User: How does my starting minibinder sit on its target, a cobalamin-dependent protein from Streptomyces?

Target: MNDSVVIAVHPDHRATEPVGPVGTPAAAAGPVVLACVPGEQHSLALEALHAGLVELGLPTRMFGAAVPTEALTAAVRRLGPKAVLLWAQTRSTADLPLARHVADTRWGVKGARGHPAVLLGGPGWAGRPVRGMLRPPGLRDALGTLSALYDPLAPVTRS

Starting design: GEEERARLFARIYSLLGGKVKKYFKEVRDFFKDKPPDLKGKRVYRIFRRILREIEKEIEETEDEEEKEELEEAREDIKALYKFLTGEDIDDED

Backbone model:
């Protein structure tokens, strides 16, 4: 039996954000999780992104500055996010192994497991290998990328 | 124009007080309406003004906790500028 996120995550009765039927509004999809990585105290850009996402009506969970590793990973498994954006301003805070771990997180039942899109925000990630993850260069691109994840009619020409 | 710049200044300054979502509508609209202008001297001057005020308060503050909070806010403003414009603010003078 593989790691079953459904059982091991908080026994919240409506636990994970279910993947809604086709055409269901964003309320049925998992949220965008916003967090600064451990040790990263610079959160204003993340707050700007949070405000933009709320303006667009996208479901969000803002965790703020210096989110401990254990709290982040538990939250990802509990919330089943559509996307996680990890903010790091410096190379010393840009914890790529943590980002990779988040990107590899799965939840739900075998055969229907969800996983997050991972976006790497901030200059700390510059020049890093980001295979399988996205590095939006700024607010406008981050908003566009995250919006597209919630548009069921958006073309999916690159996965 | 100049009126939007003044409003951008006021909104960014109030982000130091934690009222982010109330003000980001106009930051987004400003960015959308004038994407080339975000790299222009008007946005730069607004952020320089904010940073200058913070730096002045850092010099005048005797309480170490308040000084540390101001220094963190200063770095946050720099990161916000970079996120909004794609450029570092203090690299050139």
């Amino acid at each position: 039996m593989n790691d079953s996120v459904v059982i091991a995550v908080h026994p919240d009765h409506r636990a994970t954000e279910p993947v809604g039927p086709v055409g269901t509004p964003a309320a049925a999809a998992g949220p965008v999780v916003l967090a600064c990585v451990p040790g990263e105290q610079h959160s204003l850009a993340l707050e700007a992104l949070h405000a933009g996402l709320v303006e667009l009506g996208l479901p969000t969970r803002m965790f703020g500055a210096a989110v401990p590793t254990e709290a982040l990973t538990a939250a990802v498994r509990r919330l089943g996010p559509k996307a996680v954006l990890l903010w790091a301003q410096t190379r010393s805070t840009a914890d790529l192994p943590l980002a990779r771990h988040v990107a590899d997180t799965r939840w739900g039942v075998k055969g229907a497991r969800g996983h997050p899109a991972v976006l790497l925000g901030g200059p700390g990630w510059a020049g890093r290998p980001v295979r399988g993850m996205l590095r939006p260069p700024g607010l406008r691109d981050a908003l566009g990328t995250l919006s597209a994840l919630y548009d069921p009619l958006a073309p999916v020409t690159r996965s | 124009g100049e009126e939007e710049r003044a409003r951008l200044f006021a909104r960014i300054y109030s982000l130091l007080g934690g009222k982010v979502k109330k003000y980001f509508k106009e930051v987004r609209d400003f960015f959308k309406d004038k994407p080339p202008d975000l790299k222009g001297k008007r946005v730069y001057r607004i952020f320089r003004r904010i940073l200058r005020e913070i730096e002045k308060e850092i010099e005048e503050t005797e309480d170490e906790e308040e000084k540390e909070e101001l220094e963190e806010a200063r770095e946050d403003i720099k990161a916000l500028y970079k996120f909004l414009t794609g450029e570092d603010i203090d690299d050139e003078d």

Expert: The modelling finds no convincing placement for it. All structures and outcomes here are computed predictions, untested by experiment.

User: Could you help me understand how binder mutations F31Y/L80F, in helices 2 and 4, affect recognition? Neither original residue has a defined partner.

Expert: Predicted recognition looks essentially the same, so the start remains the current lead. Y31 hydrogen-bonds to the target's G144 backbone and meets its P155, while F80 lies against target L44, A45 and A48, without evident benefit.

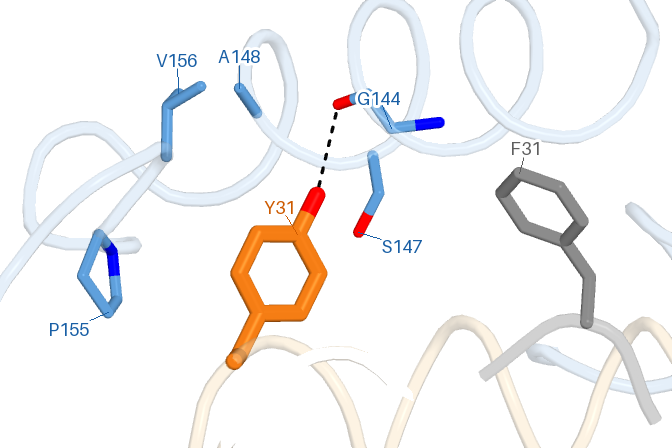
F31Y near target G144 and P155, with the old binder overlaid on the new pose: old side chain gray, new orange, target blue. Only one of the repeated predictions is pictured each time, with dashes for its possible hydrogen bonds; the text counts only contacts that most of the models share.

User: What does K25G/F83V do to binding, again without known starting contacts?

Expert: It weakens predicted binding, and the placement stays unresolved. Glycine may loosen helix 2 and valine offers less hydrophobic surface, but no contacts confirm either explanation.

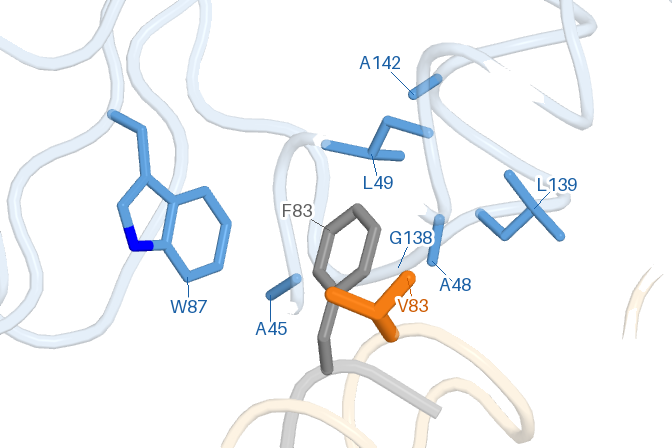
F83V beside target A45, L49, W87 and L139.

User: Weaker or stronger: the still unplaced binder with P35F/T85S, in a loop and helix 4?

Expert: Far stronger, as modelled, making this the current lead. F35 settles against target A48, A51, G52 and L139, while S85 has no lasting partner. Those small target residues probably leave room for an anchoring ring, though neither mutation is tested alone.

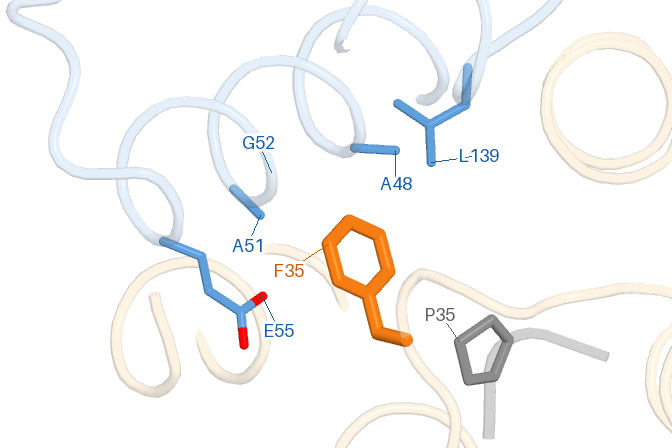
P35F near target A48, A51, G52 and L139, with the old binder overlaid.

User: Could you tell me how binding shifts, if at all, with L8F/F35N? L8 touches target A48, in the patch F35 covers.

Expert: It shifts downward in the prediction. F8 still meets target A48, but N35 only grazes target R140. Trading the ring for a polar amide plausibly uncovers the hydrophobic patch.

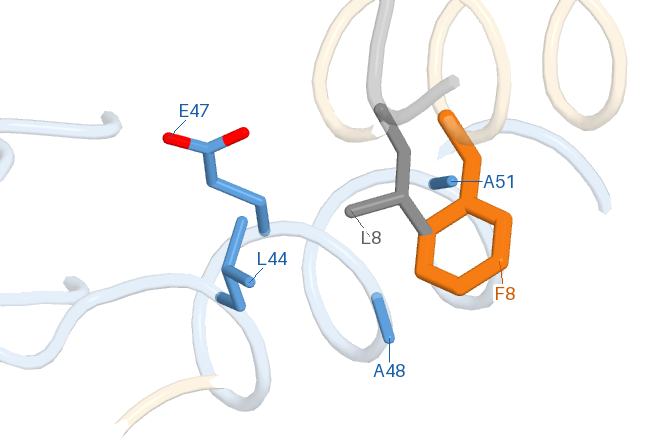
L8F beside target L44, E47, A48 and A51.

User: Thinking about R5M/L8D/F35P/E72A. R5 forms a salt bridge with target E55, L8 and F35 share target A48, and E72 hydrogen-bonds to target H42. Worth it?

Expert: Probably not; binding is predicted to fall sharply. This mutant has no reliable placement, perhaps because it surrenders hydrophobic and polar contacts together.

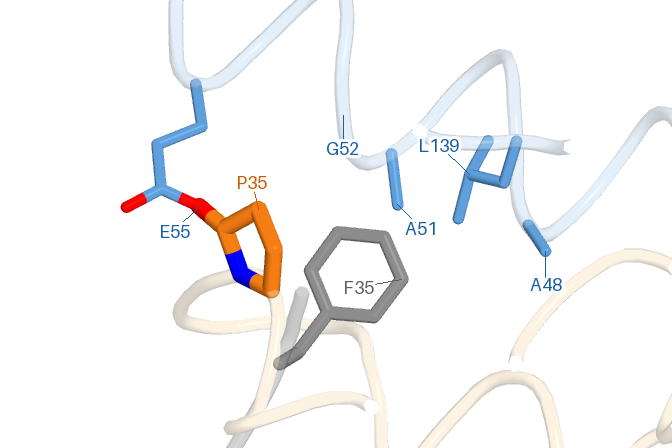
F35P beside target A48, A51, G52 and L139.

User: How does L8F/I12T/E75K/D76E affect recognition? L8, I12 and E75 contact target A48, L44 and Q89 respectively, and D76 hydrogen-bonds to the target's S43 and L44 backbone.

Expert: Predicted recognition suffers greatly. E76 keeps those bonds, but the binder moves, F8 and T12 disengage, and K75 only brushes target Q89. Losing helix 1's hydrophobic hold is a likely contributor.

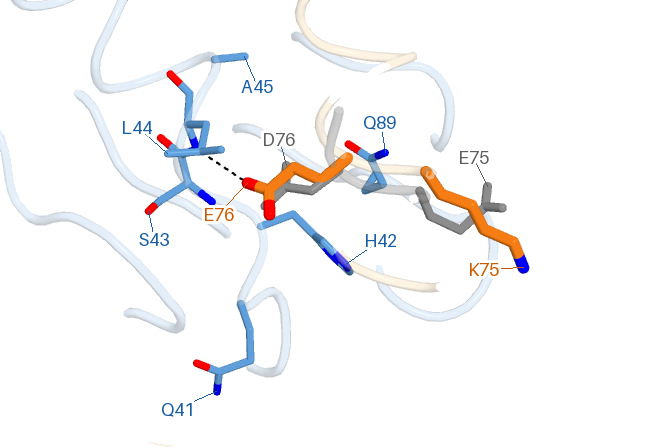
D76E/E75K near target H42, S43, L44 and Q89.

User: What does E4A/E72F do to binding? E4 rests on target A51 and V54, and E72 hydrogen-bonds to target H42.

Expert: It strengthens predicted binding and becomes the current lead. A4 keeps both partners, F72 lies against target Q41 and H42, and binder R7 replaces R11 in pairing with target E47. Alanine may suit its nonpolar neighbours, and phenylalanine the histidine ring, but their contributions can't be separated.

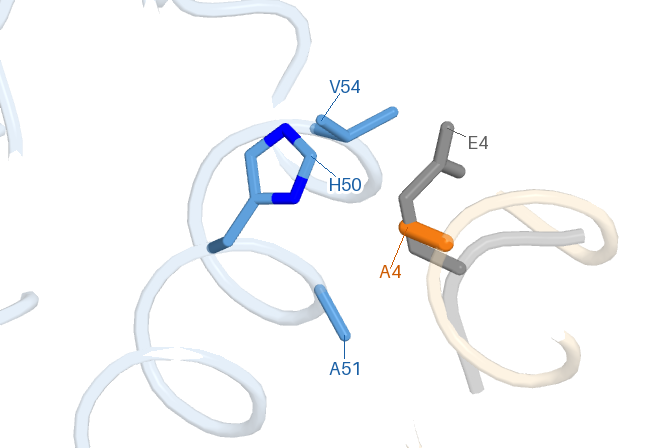
E4A beside target H50, A51 and V54.

User: Weaker or stronger: A4I/L8H? A4 touches target A51 and V54; L8 now touches target L44, E47 and A48.

Expert: Weaker, by prediction. The binder shifts, neither new residue holds a contact, and R7 loses its salt bridge. Added bulk at 4 and polarity at 8 may unseat helix 1.

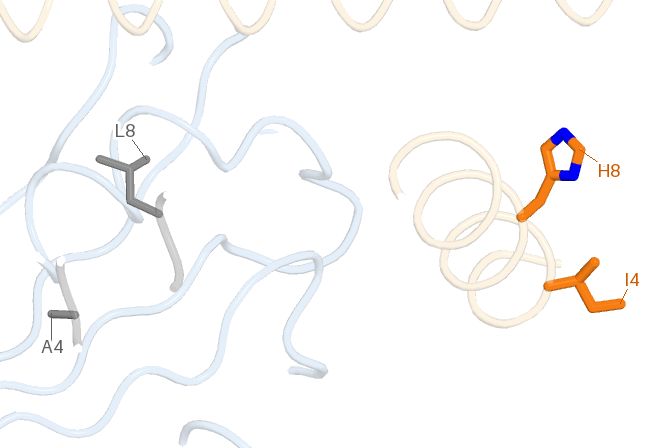
L8H/A4I with the old binder overlaid and no target residue close enough to draw.

User: Starting from those same contacts, how does binding shift, if at all, with A4E/L8F?

Expert: It is expected to shift downward. Both residues retain their partners, but the binder moves and D76 loses its bond to the target's S43 backbone. Larger side chains on helix 1 may disturb helix 4's seating.

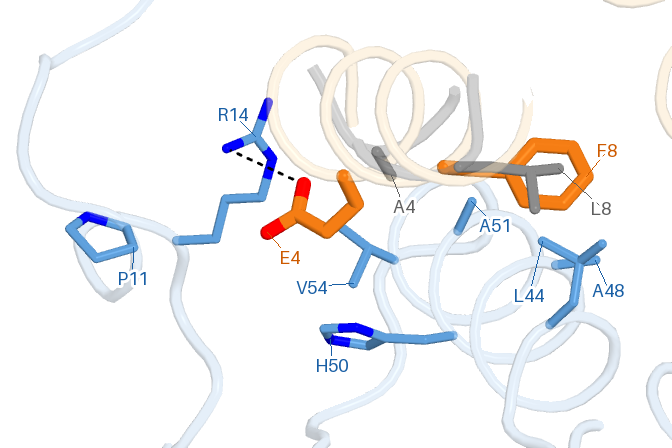
A4E/L8F near target L44, A48, A51 and V54, with the old binder overlaid.

User: Thinking about A4P/L15M, where A4 meets target A51 and V54, and L15 target L44. Worth it?

Expert: Not for binding; no change is expected, and the current lead stays. Both keep their partners, and P4 adds target H50. Proline is often tolerated in a helix's first turn, and methionine remains hydrophobic.

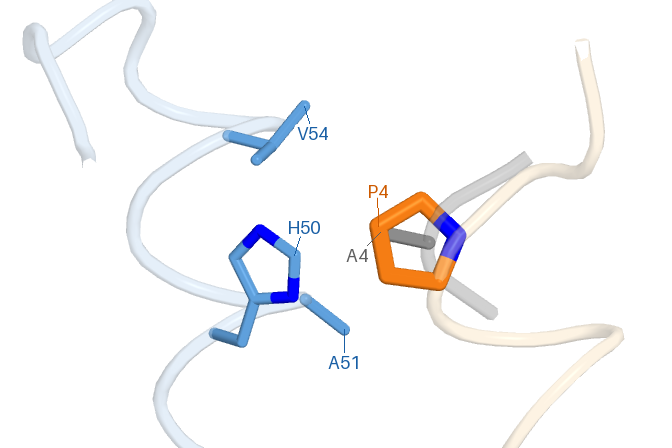
A4P beside target H50, A51 and V54.

User: I wonder how A4V/L84K affects recognition. A4 sits as before, and L84 skims target A48 and L139.

Expert: Recognition suffers in the model. V4 adds target H50 and K84 grazes target L139, but R5 and R7 stop packing against target E55 and E47. Branching at 4 or charge beside a leucine could be responsible.

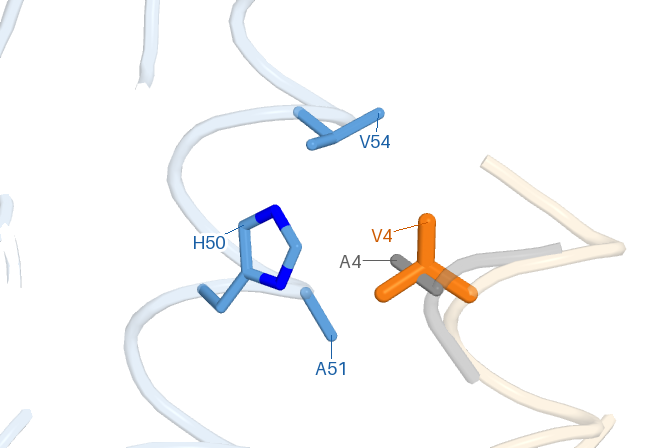
A4V beside target H50, A51 and V54.

User: What does I12V/D76Q/A79G/K82E do to binding? I12 touches target L44, D76 bonds to the backbone there, A79 grazes target A45 and Q89, and K82 has no regular partner.

Expert: It strengthens computed binding and takes over as the current lead. The mutated positions keep their contacts. Elsewhere, P36 reaches target L139, D37 pairs with target R140, and R11 takes back target E47 from R7. The gain may therefore be indirect, through better seating of the loop.

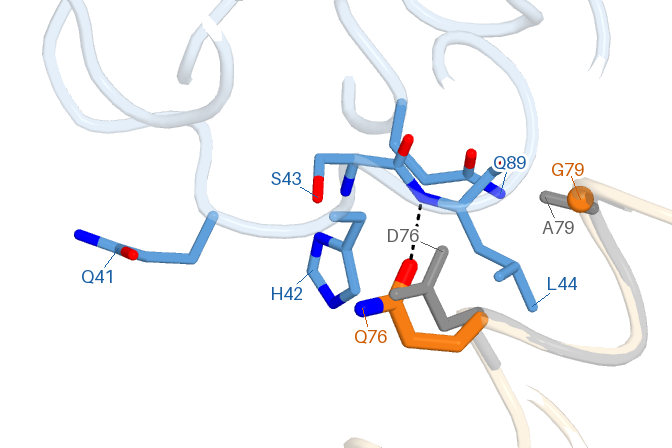
D76Q/A79G near target H42, S43, L44 and Q89.

User: Weaker or stronger: E2S/E75D? E2 lacks a stable contact, while E75 touches target H42 and hydrogen-bonds to target Q89.

Expert: Neither, as predicted, so it isn't kept. S2 brushes target E55. The shorter D75 keeps target H42 and the backbone hydrogen bond to target Q89, suggesting that its other, lost contacts with that glutamine are dispensable.

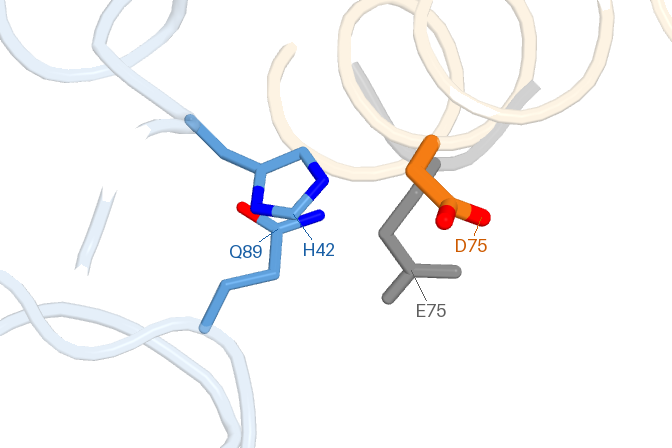
E75D beside target H42 and Q89.

User: Could you say how binding shifts with L15Q/Y44R/E75D? L15 now only skims target L44, binder Y44 has no consistent partner, and E75 sits as before.

Expert: Predicted binding shifts upward, making this the current lead. Q15 still skims, binder R44 stays unengaged, and D75 behaves as in the previous mutant. A4 and R5 gain contacts with target E55, and F35 trades target A48 for G52. Contacts at the mutated positions don't explain the improvement.

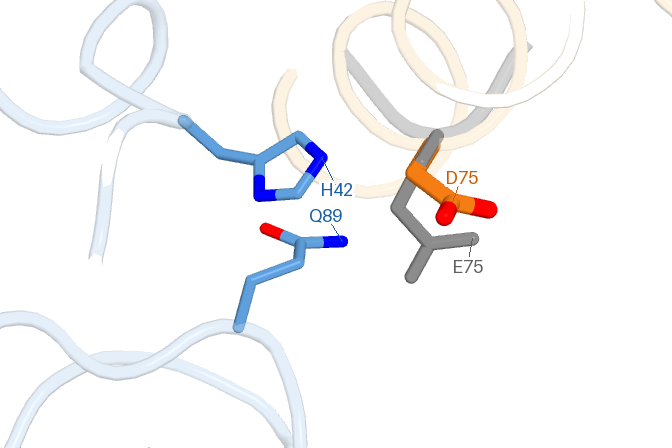
E75D with target H42 and Q89.

User: Thinking about L80I/F83L. L80 rests on target L44; F83 nestles among target A45, L49, W87, G138 and L139. Worth it?

Expert: Probably not; a steep fall in binding is predicted, with no dependable placement left. Both replacements are hydrophobic, so shape probably matters at one or both sites.

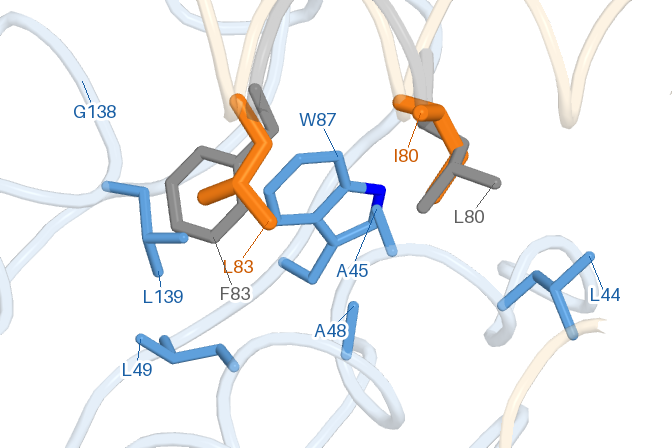
F83L/L80I near target L44, L49, W87 and L139.

User: And how does Q15V/F83I affect recognition, with Q15 grazing target L44 and F83 in that pocket?

Expert: Predicted recognition suffers. V15 remains peripheral, while I83 keeps the backbone bond to target L139 but loses target L49 and G138. Isoleucine seems to fill the pocket less fully than the ring.

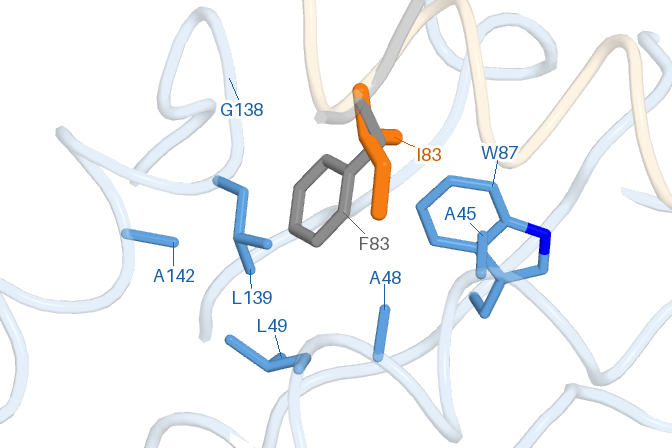
F83I beside target A45, L49, W87 and L139.

User: What does A4V/L8M do to binding? A4 meets target A51, V54 and E55; L8 meets target E47, A48 and A51.

Expert: It greatly weakens modelled binding. V4 loses target E55, M8 keeps only target A48, and R5 loses its backbone hydrogen bond. Helix 1 probably fits less snugly, despite new contacts from binder F9 and F24 to target L44.

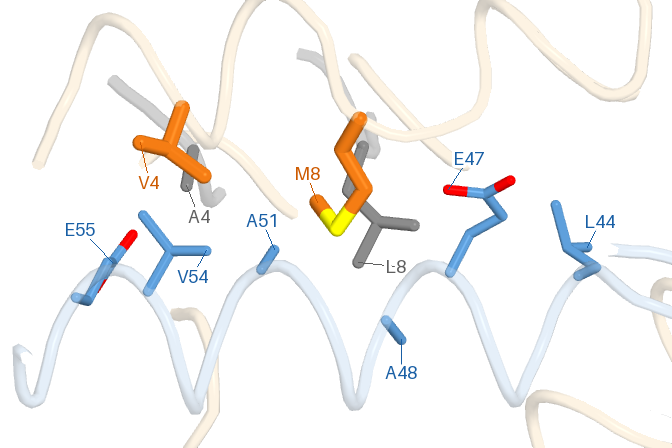
L8M/A4V near target E47, A48, A51 and E55.

User: Which design comes out best overall?

Expert: The L15Q/Y44R/E75D mutant, which also carries P35F/T85S, E4A/E72F and I12V/D76Q/A79G/K82E. It is predicted to bind far better than the start, with a confidently modelled interface.

Final design: GEEARARLFARVYSQLGGKVKKYFKEVRDFFKDKFPDLKGKRVRRIFRRILREIEKEIEETEDEEEKEELEFARDQIKGLYEFLSGEDIDDED

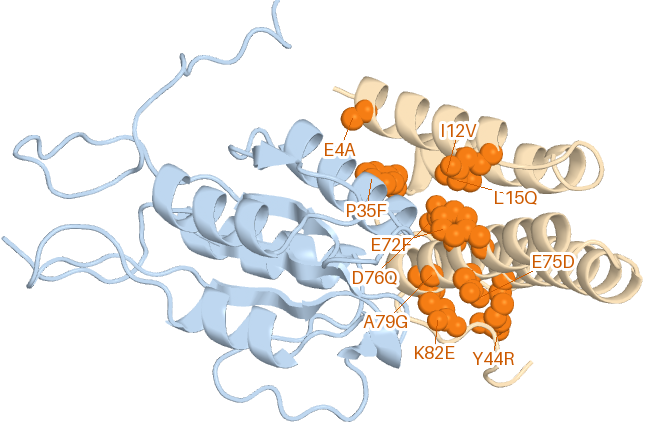
The final complex, with target pale blue, binder pale orange and side chains differing from the start as orange spheres.

User: So what does this target want from a binder?

Expert: The predictions favor aromatic rings at three binder sites: F35 over target A51, G52 and L139, F83 in the pocket around target L49 and W87, and F72 against target H42. They also favor a compact residue at 4 and leucine at 8 along the target's alanine-rich helix face, with V12 and L80 around target L44.

Polar partners border this core. R5 and R11 pair with target E55 and E47, D37 pairs with target R140, D75 bonds to target Q89, and Q76 bonds to the target's S43 and L44 backbone.

The predictions disfavor branched residues at 4, replacing L8, and removing the rings at 35 or 83. Every mutant combines several mutations, so these preferences for individual positions remain inferences.